# Designing a minibinder against a Capnocytophaga sputigena SGNH domain-containing protein

The target is an SGNH domain-containing protein from Capnocytophaga sputigena.

Target sequence: MLAAGKDVYVLNSSANFDYDVQRNQKLKEQVGIQYFTSLRGEKYKKNYERWERFIATLKTEFPTLHIIDLSHYIPNDGCIAGKPIMYDTNHFNTYGAQQIATLFIANGEKLLIP

Starting binder: GEEDEEEAAALAELLLKFIRNPGHAVVIRFRLNGRRIVLIKFVPGDADDPEFEKYVRQIIADLLNDDDFDQ

Here is the predicted structure of the unmutated complex.
């Protein structure tokens, strides 16, 4: 049991889509045209790879630091059950925040480290 | 269970706060079940920004070493 502890977490959401997911869905609904979008498209590939390397160095430099990695739960097209999970290219909307958080906890991940 | 639902709700609430705080470095402090949690989101700018990485390391070092949770 950790008594009166402070836990520091770095959030690694890795949610950098190359096109606005909500706008893409809206265009599909209104005019039947859908741009392709993906979590790690060409526009963001280099920045994403550098970011992942930087995060790995933080775990080494600060052994007591915790990383919350949400990237495994983010679908490549930015949708869960056909509904967008993103507010823009890199922030969750309300539906997305609830879905991703539920998946994180249901998969056995913890904010409260035993 | 109930603890899992609490943690999921807490995490969802935290993720939504980042919409309200659109910066390159957002620090959120909260208490959950008597634990002090500091959650940091970094949104990197252009690739290869060593000044941003230095800034991030400084923030983390400060948060790990200081007990100023209730500023």
């Amino acid at each position: 049991m950790l008594a009166a502890g402070k836990d520091v977490y770095v959030l690694n959401s890795s949610a950098n889509f190359d096109y606005d997911v909500q706008r893409n869905q809206k265009l599909k609904e209104q005019v039947g045209i859908q741009y392709f979008t993906s979590l790690r498209g060409e526009k963001y590939k280099k920045n994403y790879e550098r970011w992942e390397r930087f995060i790995a160095t933080l775990k080494t430099e600060f052994p007591t630091l915790h990383i919350i990695d949400l990237s495994h739960y983010i679908p490549n097209d930015g949708c869960i059950a056909g509904k967008p999970i993103m507010y823009d290219t890199n922030h969750f909307n309300t539906y997305g925040a609830q879905q991703i958080a539920t998946l994180f906890i249901a998969n056995g991940e913890k904010l409260l480290i035993p | 269970g109930e603890e899992d639902e609490e943690e999921a709700a807490a995490l969802a609430e935290l993720l939504l706060k980042f919409i309200r705080n659109p910066g390159h470095a957002v620090v959120i402090r909260f208490r959950l079940n008597g634990r002090r949690i500091v959650l940091i989101k970094f949104v990197p700018g252009d690739a290869d920004d060593p000044e941003f990485e230095k800034y991030v390391r400084q923030i983390i070092a400060d948060l790990l070493n200081d007990d100023d949770f209730d500023q």

Every structure and binding outcome here comes from computational prediction, with nothing measured.

## Design 1

What the binder mutations E to A at position 2, K to R at 17 and L to Q at 63 produce is tighter predicted binding than the starting sequence gives. Positions 2 and 17 make no lasting target contact before or after. Q63, in the second helix, keeps the backbone hydrogen bond to target K6 and adds contact with target V8, while binder D46 gains a hydrogen bond to target N47. Either gain could contribute. This design becomes the reference.

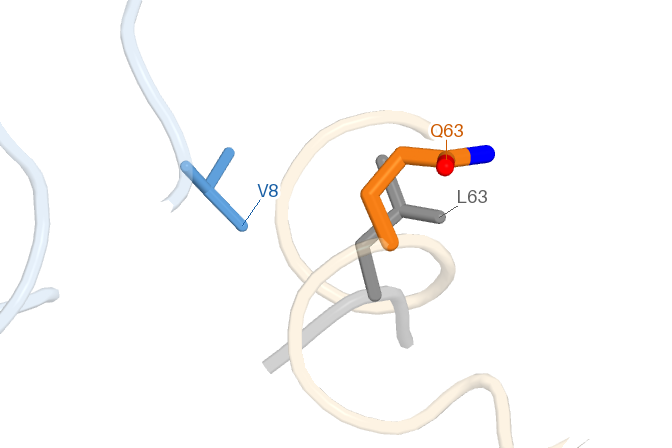
L to Q at binder position 63 beside target V8, with the old side chain gray, the new one orange and target residues blue. In every panel, a dashed line is a polar contact in that particular model; the discussion ignores those that don't recur across predictions.

## Design 2

Taken together, A to E at position 8 and D to T at 66 appear to favor binding in the prediction. Both positions keep their partners: E8 lies against target I105, and the T66 backbone bonds to target K6. The difference may lie along the binder's first helix, where D4 and E7 lose contacts while L15, L16 and I19 gain target F104, Q98 and A97, respectively. This design is the new reference.

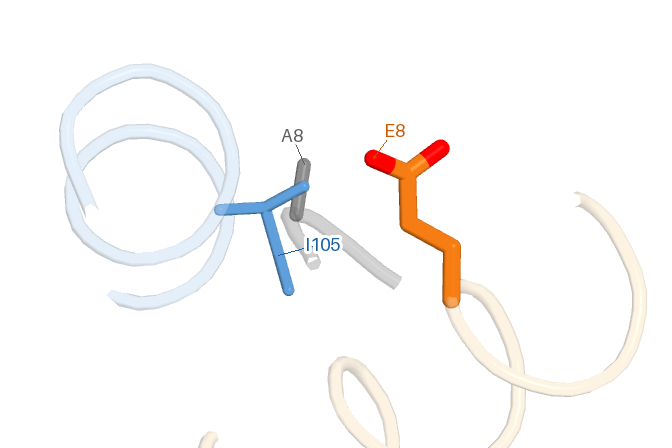
A to E at binder position 8 near target I105, with the old binder superimposed on the new pose.

## Design 3

Here the binder carries E to F at position 5, E to A at 6 and P to D at 44, and is predicted to underperform the reference by a large margin. Positions 5 and 6 stay off the interface. Loop residue P44 rests against target S14 and W51, whereas D44 only grazes nearby polar residues. Losing a rigid, nonpolar partner for the tryptophan is a plausible cost, though binder R35 also loses hydrogen bonds. The reference stays.

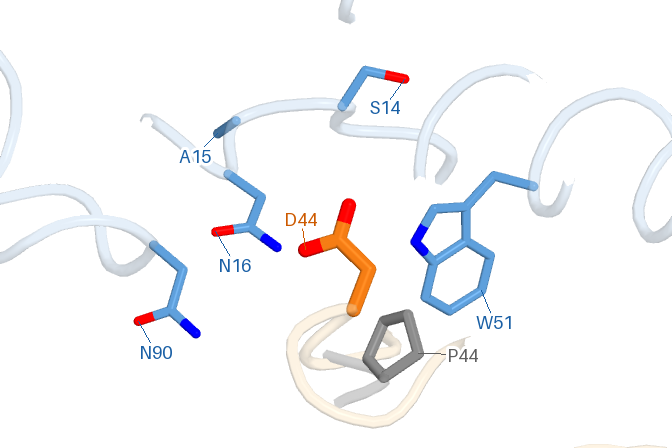
P to D at binder position 44, with target S14, A15, N16, W51 and N90.

## Design 4

Changing R to L at position 20, R to F at 35 and D to S at 46 is predicted to be strongly detrimental to binding. L20 still touches target T94 but cannot hydrogen-bond to it. On the binder's second strand, F35 trades a salt bridge to target D7 and hydrogen bonds to target Y9 and L112 for contact with target I113. S46 loses the aspartate's salt bridge to target K43 and hydrogen bonds to target N16, N47 and R50. Any of these polar losses could matter, and none of the mutations is kept.

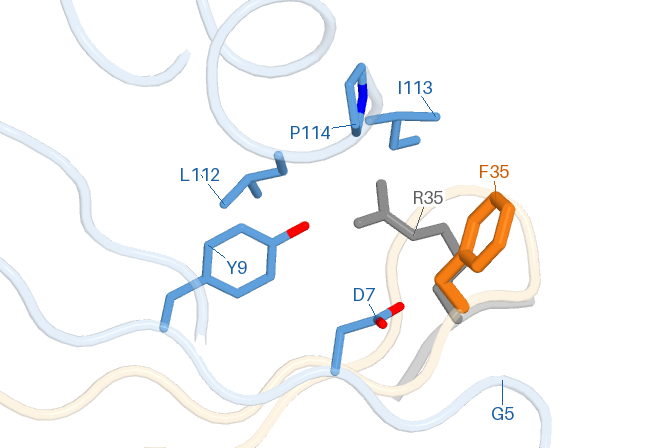
R to F at binder position 35, with target G5, D7, Y9, L112, I113 and P114.

## Design 5

With I to T at position 37 and G to A at 45, predicted affinity decreases relative to the reference. T37 still meets target Y9, and A45 retains the backbone bond to target R50, so the mutated residues' contacts explain little. Binder R35 does lose hydrogen bonds, and the loop may need a backbone shape that glycine adopts more easily than alanine. The reference is unchanged.

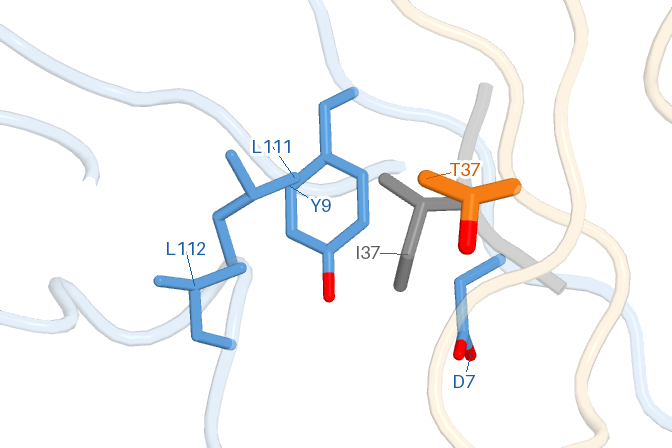
I to T at binder position 37, with target D7, Y9, L111 and L112.

## Design 6

The combination of A to D at position 47, Q to R at 63 and N to Y at 65 likely leaves predicted complex formation about unaffected. D47 adds a backbone bond to target R50, R63 keeps the glutamine's contacts with target K6 and V8, and Y65 newly reaches target F62. Extra contacts need not improve a design, and these mutations are not adopted.

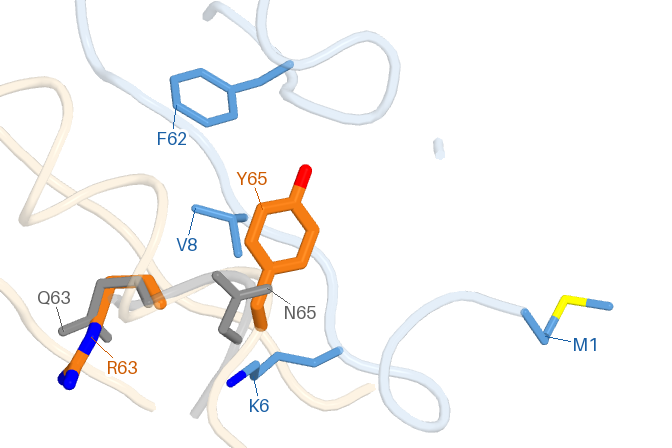
Q to R at binder position 63 and N to Y at 65, with target M1, K6, V8 and F62.

## Design 7

What L to Y at position 16, V to H at 38 and R to K at 57 produce is essentially unaltered predicted binding. Y16 adds target T94 to the leucine's contacts. H38 preserves strand pairing with target D7 and Y9, which uses backbone atoms. K57 loses a hydrogen bond to target T57 but keeps the salt bridge to target E61 and touches more of the nearby hydrophobic surface. The essential chemistry seems conserved, and the reference stands.

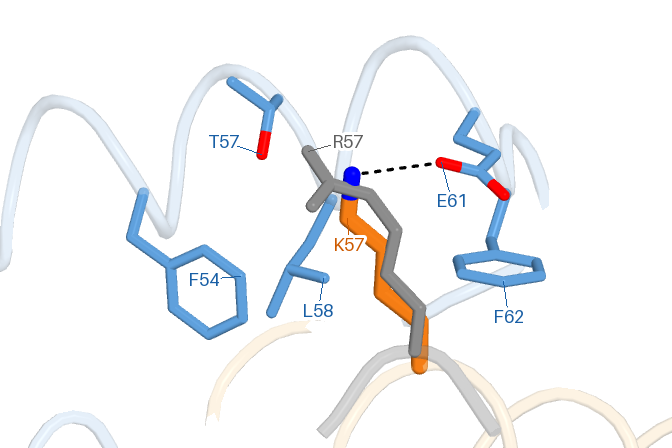
R to K at binder position 57, with target F54, T57, L58, E61 and F62.

## Design 8

As a set, L to F at position 39, A to R at 61 and L to I at 64 appear to disfavor binding in the model. F39 keeps target Y9 but exchanges target L11 and F104 for I68 and L111. R61 adds a salt bridge to target E61, and I64 loses target L2. The binder's first helix also gives up the contacts gained in design 2, suggesting that the bulkier residues disturb its seating. The set is dropped.

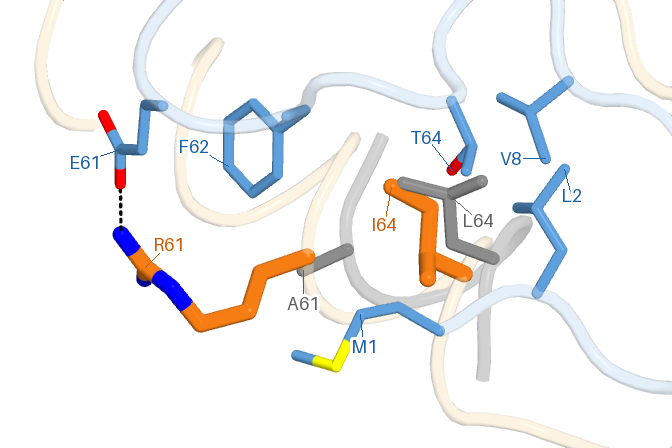
L to I at binder position 64 and A to R at 61, with target M1, L2, V8, E61, F62 and T64.

## Design 9

This binder carries only L to F at position 39 and A to R at 61, and is predicted to bind less well than the reference. F39 and R61 make the same contacts as in design 8, and the first helix again loses target F104, Q98 and A97. That setback therefore does not require I64, although F39 and R61 remain unseparated. Neither is retained.

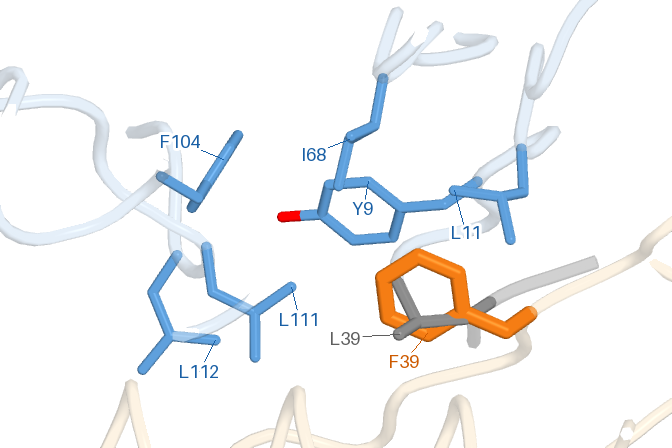
L to F at binder position 39, with target Y9, L11, I68, F104, L111 and L112.

## Design 10

Changing I to L at position 19, A to W at 47 and E to D at 53 is predicted to be roughly neutral for binding. L19 fills the same hydrophobic site, formed by target F92, A97, I100 and A101. W47 gains contact with target A15, N16, N47 and W51, and D53 forms a salt bridge to target R50. Lost hydrogen bonds from binder R35 may offset these gains. The reference stays.

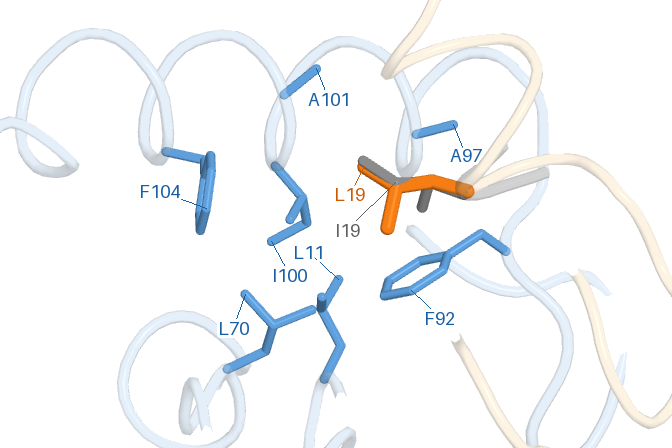
I to L at binder position 19, with target L11, L70, F92, A97, I100, A101 and F104.

## Design 11

With G to A at position 45 and L to I at 64, predicted affinity falls far below the reference. A45 again keeps its backbone bond to target R50, but neighboring D46 loses its hydrogen bond to target N16. I64 holds target V8 and F62 while losing L2, and binder R36 loses backbone pairing with target G5. Small steric changes may be straining both regions, though the contacts hardly explain so large a drop. Both mutations are discarded.

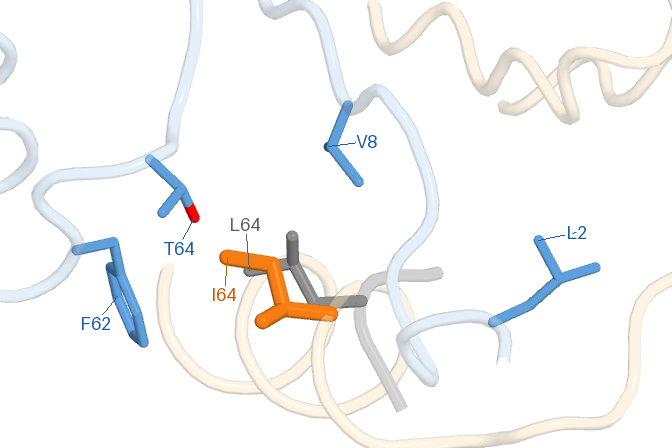
L to I at binder position 64, with target L2, V8, F62 and T64.

## Design 12

The pair L to F at position 16 and I to T at 37 likely leaves predicted complex formation much as it is. F16, like tyrosine, spans target T94, A97 and Q98, and T37 stays against target Y9. Unless F16 masks a cost, threonine is tolerated, which points toward A45 as the trouble in design 5. Binder R35 loses its bond to target Y9 here too, so that bond alone seems dispensable. The reference is unchanged.

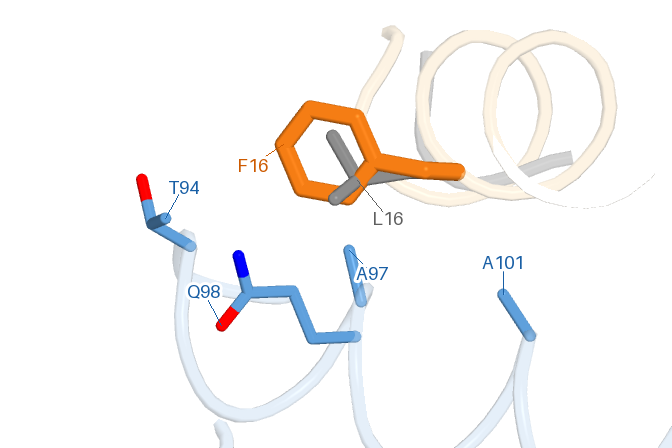
L to F at binder position 16, with target T94, A97, Q98 and A101.

## Design 13

What A to Y at position 12 and D to V at 46 produce is much weaker predicted binding. Y12 settles against target A101 and I105, which alanine only brushes. V46 loses all of the aspartate's steady contacts, and binder G45 loses its bond to target R50. Together with design 4, this suggests that the carboxylate anchors the loop, although Y12 could contribute to the drop. Neither mutation is kept.

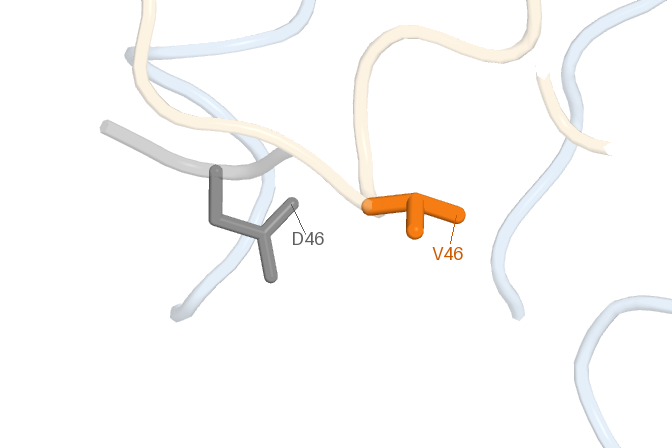
D to V at binder position 46, with the old binder superimposed on the new pose and no target residue near enough to draw.

## Design 14

Taken together, P to E at position 44 and A to R at 61 appear to disfavor binding in the prediction. E44 hydrogen-bonds to target N16 but abandons target S14 and W51, while R61 again pairs with target E61. The binder shifts, losing the same first-helix contacts as in designs 8 and 9. R61 is common to all three, but the missing proline is also suspect. The reference stands.

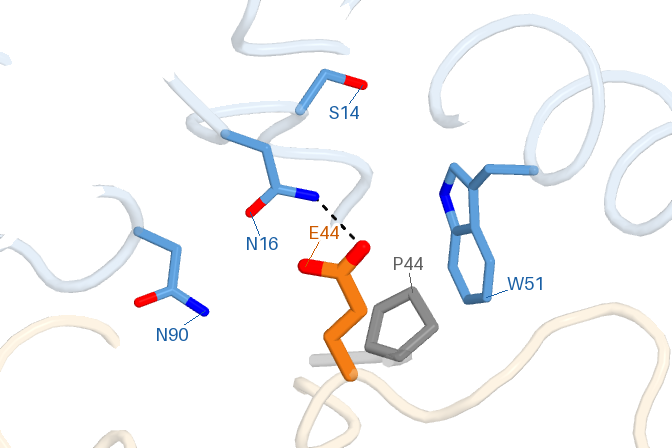
P to E at binder position 44, with target S14, N16, W51 and N90.

## Design 15

Here the binder carries L to V at position 15, L to W at 16 and N to H at 65, and approximately matches the reference in predicted binding. The shorter V15 keeps target A101 but loses F104 and I105. W16 adds target T94, perhaps compensating, and H65 makes no lasting contact. Position 16 evidently has room for large rings, but these mutations are not carried forward.

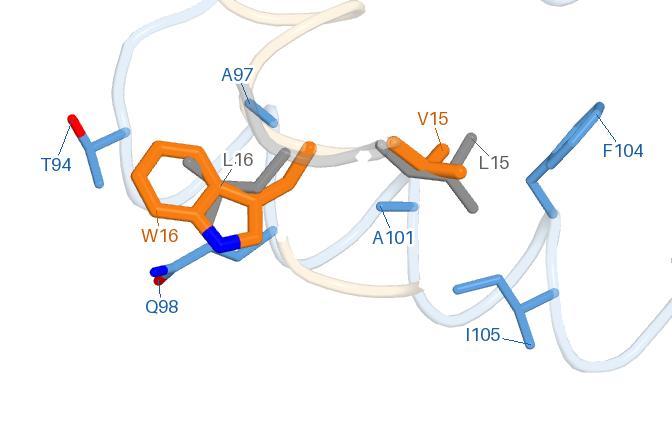
L to W at binder position 16 and L to V at 15, with target T94, A97, Q98, A101, F104 and I105.

## Design 16

Changing P to M at position 44 and D to L at 46 is predicted to be detrimental to binding. M44 keeps target S14 and W51 and adds target Y44, N47 and Y48, but L46 loses the aspartate's polar network. The binder shifts, and its first helix loses contact with target F92, Q98 and F104. More nonpolar contact apparently cannot replace the original loop's shape and charge. The reference is retained.

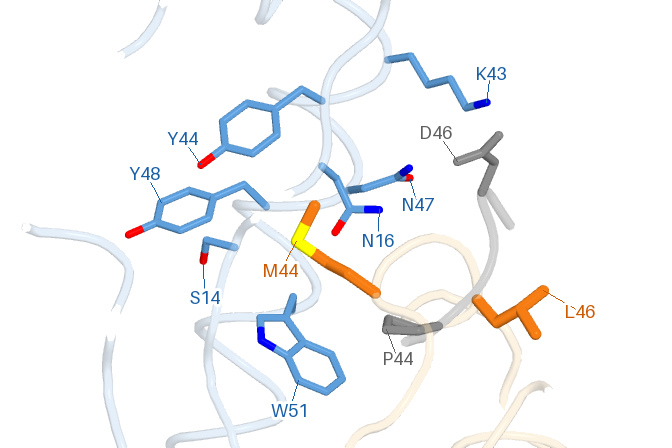
P to M at binder position 44 and D to L at 46, with target S14, N16, K43, Y44, N47, Y48 and W51.

## The final design and what the target wants

The best binder is design 2, which differs from the start by A2, E8, R17, Q63 and T66. It is predicted to bind far better than the starting sequence, with a confidently modelled interface.

Final binder: GAEDEEEEAALAELLLRFIRNPGHAVVIRFRLNGRRIVLIKFVPGDADDPEFEKYVRQIIADQLNTDDFDQ

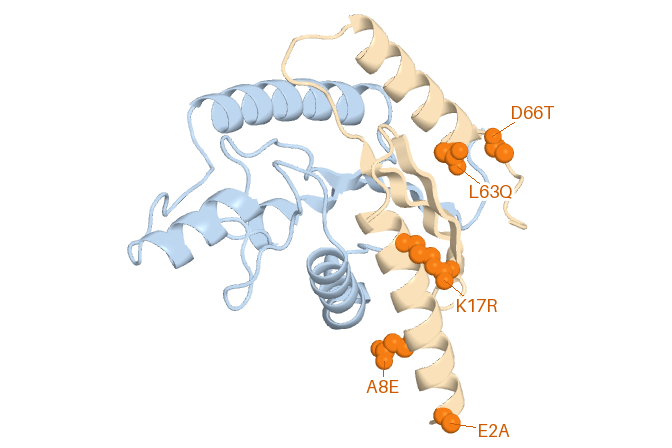
The final complex, with the target pale blue, the binder pale orange and side chains that differ from the start shown as orange spheres.

The predictions favor a binder strand that pairs, through the backbones of positions 36, 38 and 40, with the target's G5 to L11 segment. Along it, they favor R35 beside target D7, leucine at 39 against target L11 and F104, and hydrophobic I40 and F42 over target V10.

The binder's first helix presents nonpolar L15, F18 and I19 to target L11, F92, I100 and F104, while position 16 accepts leucine or an aromatic. The second helix covers target F54, L58 and F62 with V56, I60 and L64, and a positive residue at 57 meets target E61.

In the binder's loop, the predictions favor rigid P44 against target W51, glycine at 45, and an aspartate at 46 that engages target K43, N16 and N47. Every design that alters one of these three fares worse, though always alongside other mutations. With the same caveat, the predictions argue against phenylalanine at 35 or 39, arginine at 61 and isoleucine at 64, and against giving up the loop's polar anchor for extra hydrophobic contact.